Scientist: The binder covers an exposed strand, with its neighboring helices and loops, on a helicase ATP-binding domain-containing protein from Obtectomera.

The target sequence, possibly a single domain, is: MPAAILRSCGVKTNAIVSEPRRVAAIGLAERVASELGDEVGGLVGYQVRLQSKPPRPPCGTVLYCTSGILLRRLQSNPGLNGCSHVIIDEAHERDVNTDITLLLLKRALDINPELKVVIMSATLDVGVFKR

The starting minibinder, 78 residues long, is: QRDFRPADASDALYLAEAADEDRGVAAYLSRLNKDEFDVYLSARDGDRVYTARVRLSDEEIDNLVEIEEEFANEALNQ

In silico complex, binder last:
Amino acid sequence: MPAAILRSCGVKTNAIVSEPRRVAAIGLAERVASELGDEVGGLVGYQVRLQSKPPRPPCGTVLYCTSGILLRRLQSNPGLNGCSHVIIDEAHERDVNTDITLLLLKRALDINPELKVVIMSATLDVGVFKR
Amino acid sequence: QRDFRPADASDALYLAEAADEDRGVAAYLSRLNKDEFDVYLSARDGDRVYTARVRLSDEEIDNLVEIEEEFANEALNQ
Repeated sequence: MPAAILRSCGVKTNAIVSEPRRVAAIGLAERVASELGDEVGGLVGYQVRLQSKPPRPPCGTVLYCTSGILLRRLQSNPGLNGCSHVIIDEAHERDVNTDITLLLLKRALDINPELKVVIMSATLDVGVFKR
Repeated sequence: QRDFRPADASDALYLAEAADEDRGVAAYLSRLNKDEFDVYLSARDGDRVYTARVRLSDEEIDNLVEIEEEFANEALNQ
């Protein structure tokens, strides 16, 4: 996912990816860094409460974080200036700040028209899509 | 009923790669004006990728996760 954004863009890219759990944020940052042949804290990093290995500038960086970290960033930087993409992963879980995050992101799009907002949800298992 | 219309293939492919590599649904938001968004949707199940565009009001964005599920059901359960 973020690797696709990095590959598709010859333009400056700074992405924030929100995960519902700290283990997911850390694990995904490690997996993506490995796929890029890099270490966490280079092109790809993470930030969760009390623990971080942030990506190293310059542009084309990806930050995995938890929803709480994203909300704090939106509070201090309502337009997410300097960020090109915000991705909400696992939005279907809806257990953490989803409603307030969507409200703030709608406002961020008004403030920063270059910002791209992507909402991602997993679908359930193979062969059966039931409800 | 939602009016899911065909999306540009290049935008759809990008969103399909952005979704989880096995399966998932993703929505990219593009604000048209203070009241409306164009929403580009991608649903993936393995090698099956379906895309659409739908216009949603600011209020409808509050239910985007449900709208993603609606699209995925229509696209993948055909």

How do they meet?

Colleague: All structures and binding outcomes here are computed, not measured. Binder V25, A27 and L29 pair through their backbones with target S121, I119 and V117. The binder's second helix lies across target K106, R94 and I119, and its first helix meets the target's N-terminus. Each trial is compared with the best design so far, the reference.

Scientist: The first trial is A18L/D20P. Binder A18 touches target M1, while D20 sits in a loop without lasting contact. What happens?

Colleague: Predicted affinity increases, and this becomes the reference. L18 still meets M1 and P20 makes no steady contact, while binder Y14 leaves target I5 and S8. Leucine may add hydrophobic surface and proline may stiffen the loop, but their effects can't be separated.

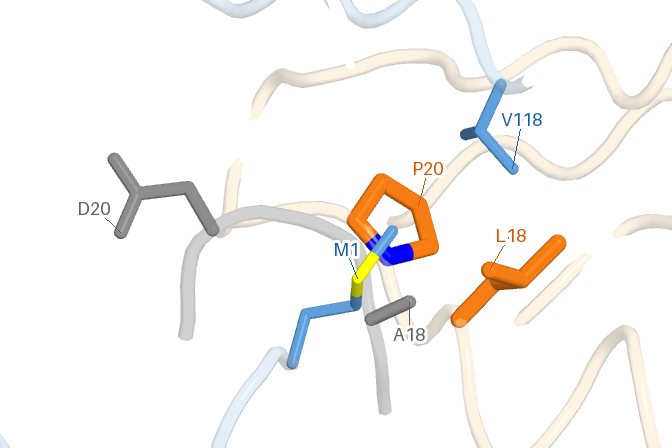
A18L/D20P near target M1 and V118, with old side chains gray, new ones orange and target residues blue. These views use one predicted model apiece and draw its polar contacts as dashes; the text counts only contacts that most of the models share.

Scientist: What about L18Y/R31Q? Binder L18 rests against target M1. R31, on the first strand, bonds to target K106's backbone, touches L109 and forms a salt bridge with D110.

Colleague: The calculation strongly disfavors it and gives no reliable placement. Glutamine cannot keep the salt bridge, and tyrosine may be too bulky beside M1. Either could be responsible.

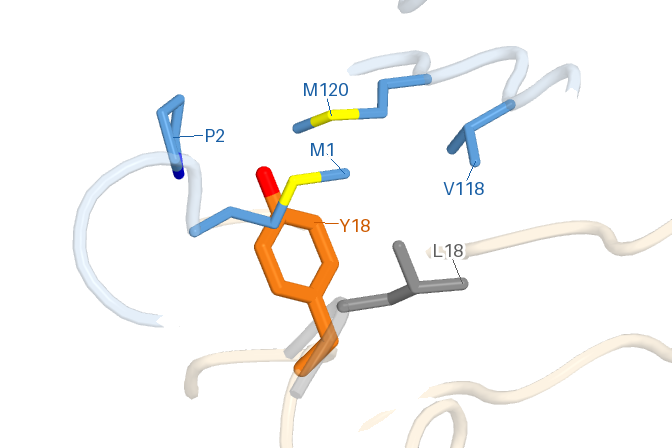
L18Y overlaid on the reference pose, with target M1, P2, V118 and M120.

Scientist: And I61M/E68Y, both in the second helix? Binder I61 touches target K106, while E68 lies against I119 and hydrogen-bonds to S121.

Colleague: Predicted binding is much weaker. The binder shifts: M61 still touches K106, but Y68 meets target F129. Binder R23 gains salt bridges to target D89 and E90, while V25 loses its backbone bond to S121. Disturbed strand pairing may cost more than the new contacts repay.

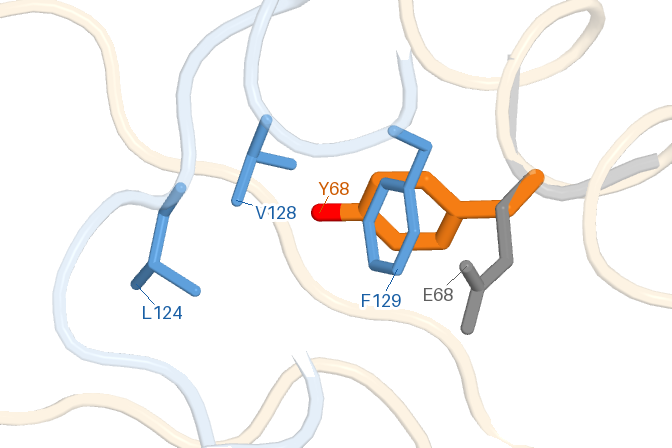
E68Y with target L124, V128 and F129, the old binder overlaid on the new pose.

Scientist: Take A27D/V65Y. Binder A27 pairs with target I119's backbone, and V65 nestles against A91, H92 and R94.

Colleague: Predicted affinity falls sharply, with no dependable model of the complex. Aspartate forms strands poorly and could bury a charge, while tyrosine may not fit valine's space.

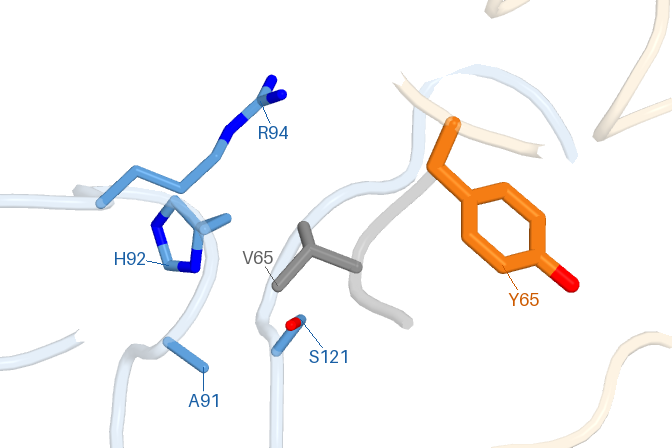
V65Y overlaid on the reference pose, with target A91, H92, R94 and S121.

Scientist: How does E17D/N73R fare? Binder E17, in the first helix, touches target A4, and N73, in the second, touches V126.

Colleague: Predicted binding is essentially unchanged, so the reference stays. D17 hydrogen-bonds to target S8, R73 meets V128, and binder R23 gains a backbone bond to L124. These may simply be equivalent arrangements at the interface's rim.

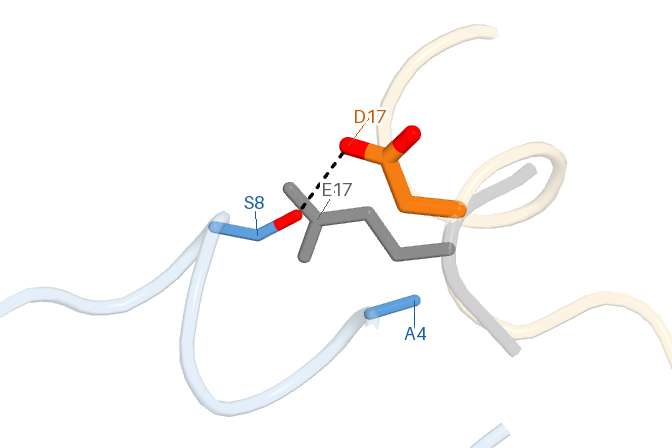
E17D with target A4 and S8.

Scientist: Consider D45E/A72S. Binder D45, on the second strand, grazes target V128, and A72, in the second helix, grazes V126.

Colleague: It is heavily disfavored by the calculation, and the binder's position becomes uncertain. Such light contacts don't explain so large a loss.

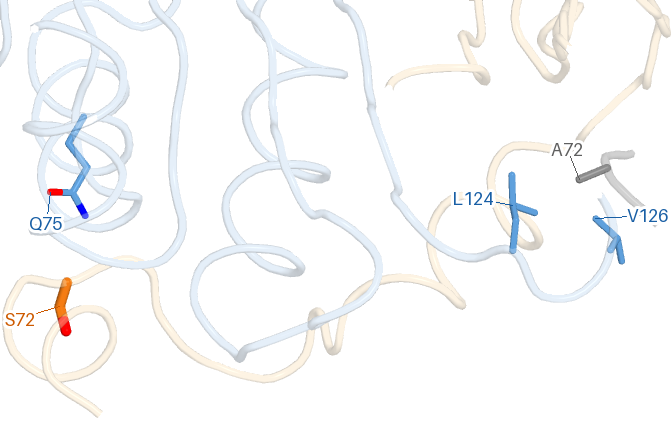
A72S overlaid on the reference pose, with target Q75, L124 and V126.

Scientist: What comes of L18V/D62R? Binder L18 contacts target M1, and D62, in the second helix, forms a salt bridge with K106.

Colleague: Predicted binding is far weaker, without a trustworthy pose. Arginine would put a positive charge beside that lysine, a plausible cause, though valine also suits a helix less well than leucine.

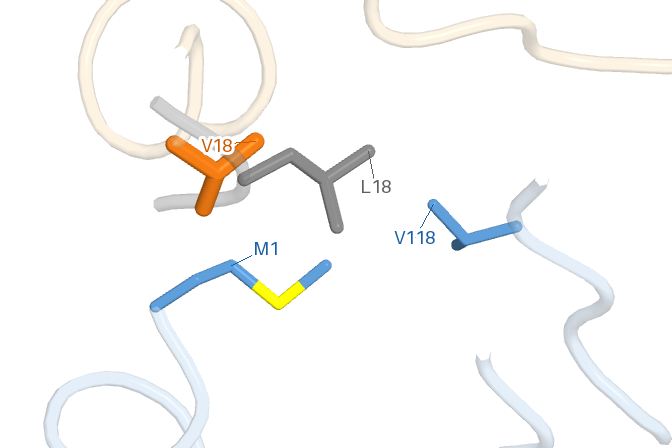
L18V overlaid on the reference pose, with target M1 and V118.

Scientist: Now R23A/R31Q, at either end of the first strand. Binder R23 touches target L124 and bonds to its backbone, while R31 engages K106, L109 and D110.

Colleague: Predicted affinity drops steeply, and no clear binding mode emerges. Both trials containing R31Q behave this way, suggesting its salt bridge matters, although each includes another swap.

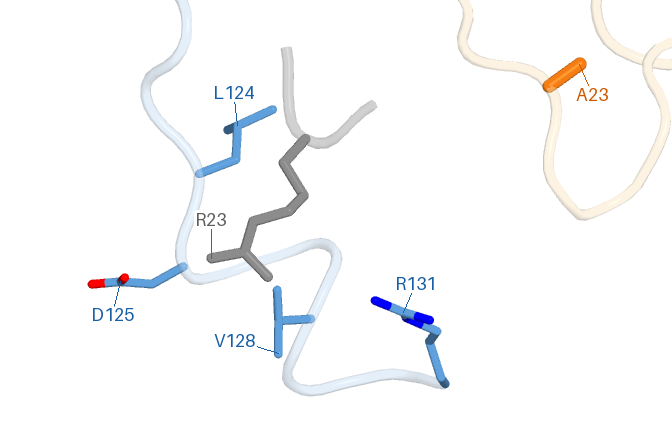
R23A overlaid on the reference pose, with target L124, D125, V128 and R131.

Scientist: And S57A/E69Q? Binder S57 is on the third strand and E69 in the second helix, and neither keeps a target contact.

Colleague: The calculation favors it, so the reference now carries A18L/D20P/S57A/E69Q. A57 stays out of contact, but Q69 hydrogen-bonds to the backbone of target A122 and L124 and rests against L124. Binder R23, A72 and L76 gain contacts with target T123. Unlike glutamate, glutamine's side chain can donate hydrogen bonds to backbone carbonyls, which may explain the gain, though S57A could contribute.

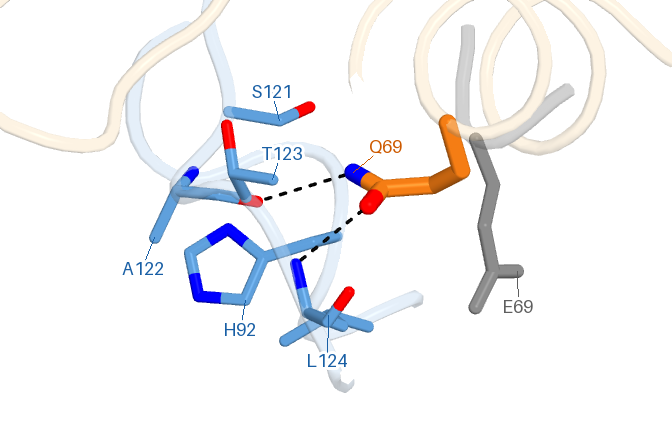
E69Q with target H92, S121, A122, T123 and L124.

Scientist: What of F37D/V65W? Binder F37, on the second strand, lies against target K106, and V65 against A91 and R94.

Colleague: Predicted binding weakens greatly, and the complex has no convincing arrangement. Aspartate could attract the lysine but gives up the ring that covers its hydrocarbon stem. Tryptophan, like tyrosine, may crowd position 65.

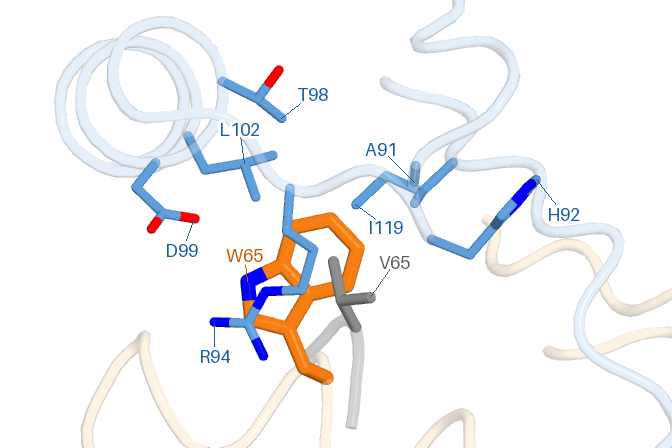
V65W with target A91, H92, R94, T98, D99, L102 and I119.

Scientist: How about E17A/E68M? Binder E17 now only brushes target A4, while E68 touches I119 and hydrogen-bonds to S121.

Colleague: Predicted affinity decreases. A17 brushes target S8, and M68 keeps the I119 contact but loses the S121 bond. Binder R23 also loses its bonds to target T123. Both methionine and tyrosine give up that S121 bond, so hydrophobic bulk seems a poor substitute for it.

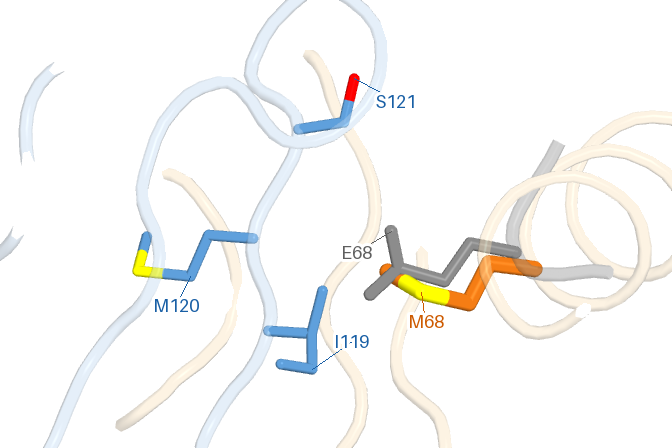
E68M with target I119, M120 and S121.

Scientist: Then E17A/G24H? Binder E17 brushes target A4, and G24, on the first strand, skims S121, A122 and T123.

Colleague: This is disfavored by the calculation. A17 has no lasting contact, H24 meets target M120, and the binder shifts. Binder R23 trades its backbone bonds to T123 for a different hydrogen bond there. Histidine may crowd the strand, but E17A appears in both this trial and the previous one and could share the blame.

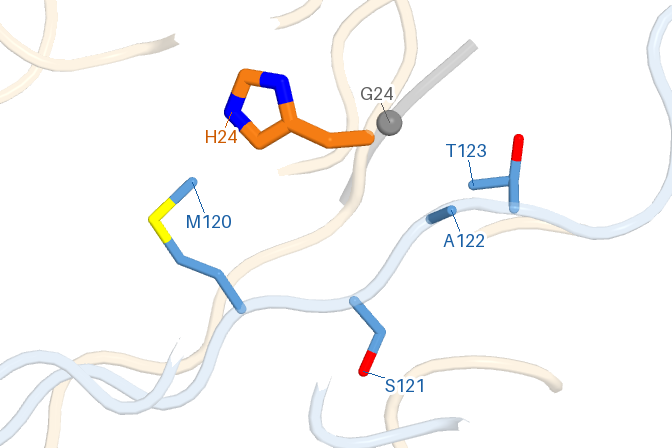
G24H with target M120, S121, A122 and T123.

Scientist: What does R23P/Y28L do? Binder R23 bonds through its backbone to target T123, and Y28, along the same strand, lies against K116.

Colleague: Predicted affinity decreases greatly, leaving the placement unresolved. Proline has no backbone NH and may disrupt the pairing, while leucine removes the aromatic face beside K116.

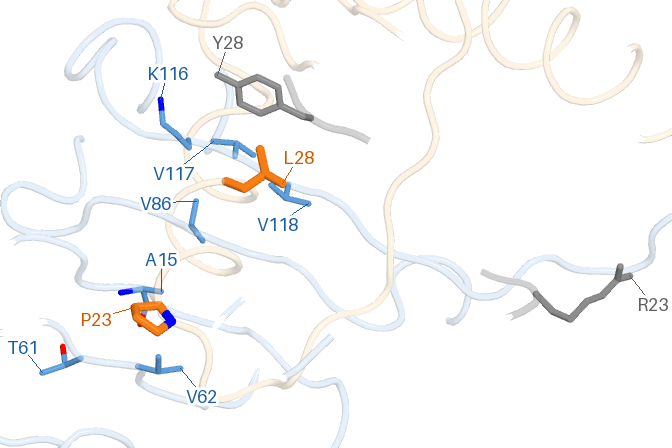
R23P/Y28L overlaid on the reference pose, with target residues including K116, V117 and V118.

Scientist: And Q1H/Y28L? Binder Q1, at the chain's tip, has no regular target contact, and Y28 touches target K116.

Colleague: Predicted binding is much weaker, again with no credible pose. Because Q1 lies outside the interface and Y28L recurs, losing the tyrosine is the likelier cause, though that swap is never tested alone.

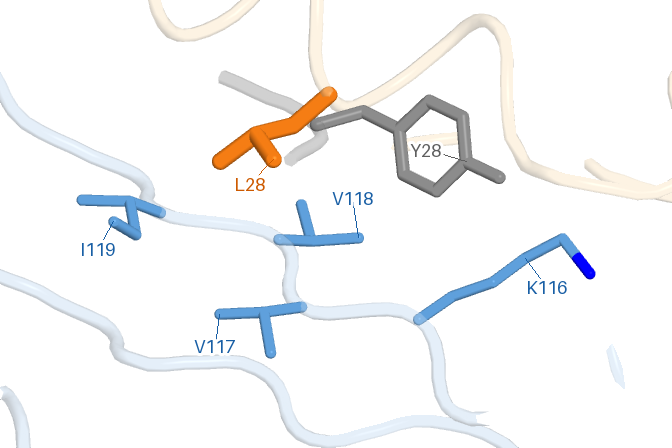
Y28L with target K116, V117, V118 and I119.

Scientist: Take R31Y/D58L. Binder R31 forms a salt bridge with target D110. D58, in the second helix, holds K106 through a salt bridge and a hydrogen bond from its own backbone.

Colleague: The calculation disfavors it by a wide margin and cannot place the binder with confidence. Both swaps remove a charge that complements this target helix, and nonpolar surface probably cannot compensate.

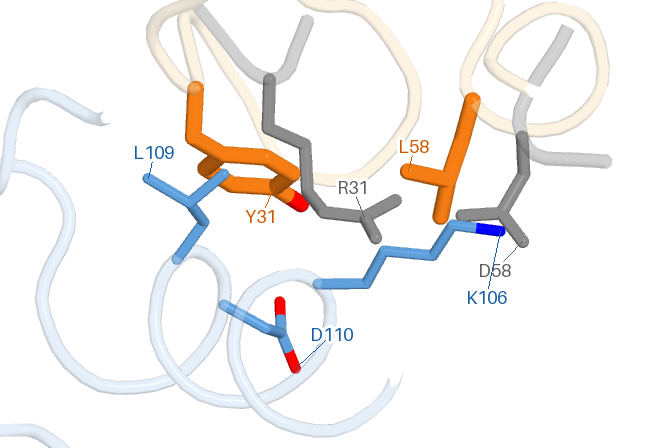
R31Y/D58L with target K106, L109 and D110.

Scientist: What about I61D/A72Y, in the second helix? Binder I61 sits against target K106, and A72 against T123.

Colleague: Predicted affinity is far lower, with no settled pose. As with F37D, an acid replaces a hydrophobic neighbor of K106, which may need nonpolar cover as well as charge partners. Tyrosine could also crowd T123.

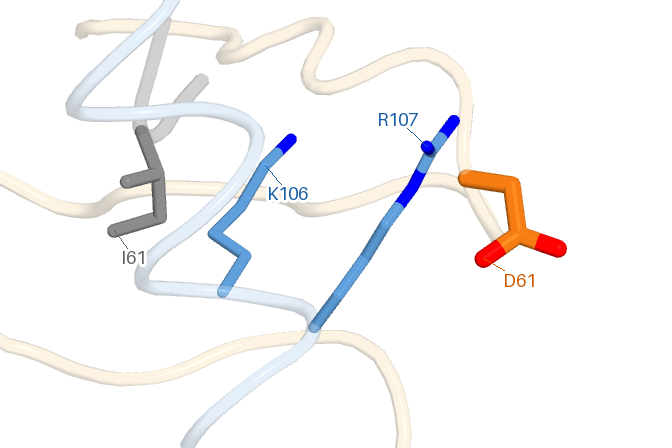
I61D overlaid on the reference pose, with target K106 and R107.

Scientist: How does V25R/Q69T fare? Binder V25 touches target S121 and pairs with its backbone, while Q69 bonds to the backbone of A122 and L124.

Colleague: Predicted binding is substantially weaker. R25 keeps the pairing and reaches target T123 and L124, but T69 loses contact. The bonds from binder R23 to T123 and E68 to S121 also disappear. Threonine is probably too short to replace glutamine, and arginine may disturb its neighbors.

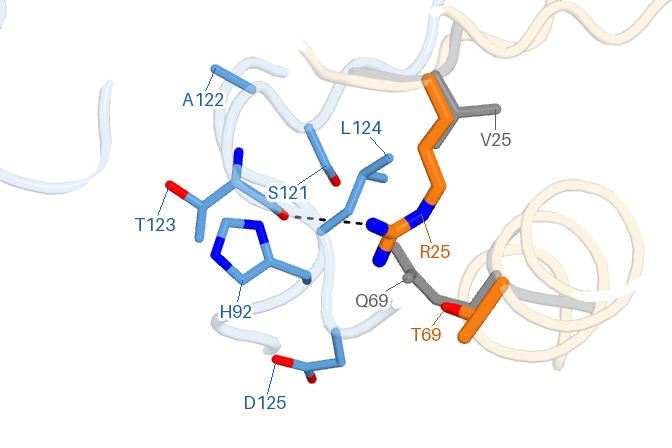
V25R/Q69T with target H92, S121, A122, T123, L124 and D125.

Scientist: And A26L/V65G? Binder A26, on the first strand, lightly touches target V118, I119 and M120, while V65 meets A91 and R94.

Colleague: It is strongly disfavored by the calculation. L26 presses against V118 and M120, but G65 loses contact, and binder R23 and L76 each lose an interaction with target T123. Glycine may leave a gap and loosen the helix. Together with the aromatic swaps, this suggests position 65 needs a moderate size, though L26 may contribute.

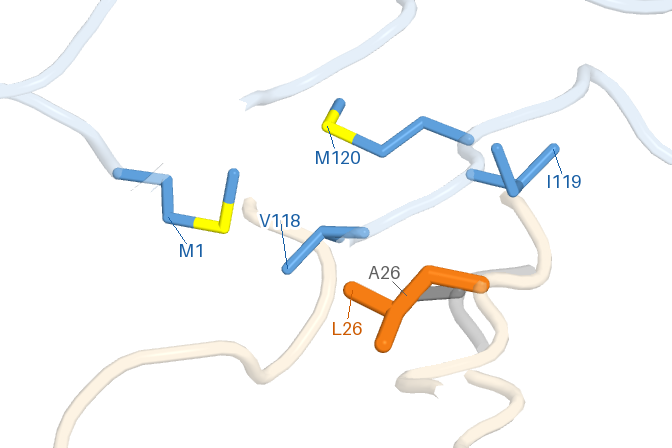
A26L with target M1, V118, I119 and M120.

Scientist: Which design comes out best overall?

Colleague: The one carrying A18L/D20P/S57A/E69Q. Its interface is confidently modelled, and its predicted binding is far stronger than the starting design's.

Its sequence is: QRDFRPADASDALYLAELAPEDRGVAAYLSRLNKDEFDVYLSARDGDRVYTARVRLADEEIDNLVEIEQEFANEALNQ

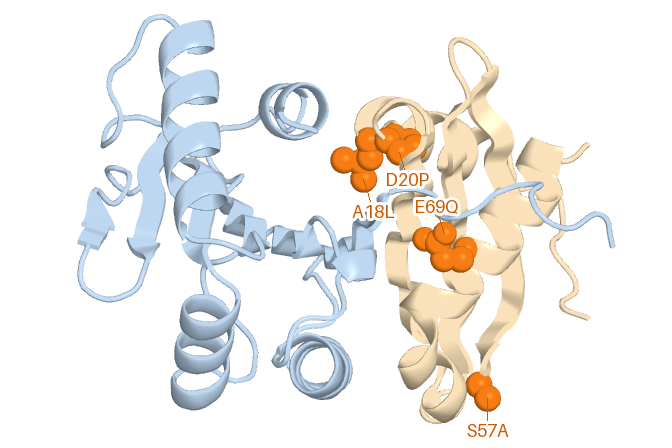
The final complex, with the target pale blue, the binder pale orange and side chains that differ from the start as orange spheres.

Scientist: So what does this target want from a binder?

Colleague: The predictions favor a strand whose backbone, at binder positions 23, 25, 27 and 29, pairs with target T123, S121, I119 and V117. Alongside it, they favor aromatic Y28 against target K116 and positive R31 opposite D110. Target K106 appears to want both acids, binder D58 and D62, and hydrophobic cover from F37 and I61.

In the second helix, the favored design has compact V65 against target A91 and R94, acidic E66 opposite R94, E68 bonding to S121, and Q69 reaching the backbone of A122 and L124. Leucine at binder position 18 seems to suit the target's N-terminus.

Since the swaps come in pairs, individual preferences remain inferences. Still, the predictions argue against removing or reversing the paired charges, replacing the hydrophobic cover of K106 with acids, putting proline or aspartate into the pairing strand, and placing either a large ring or glycine at position 65.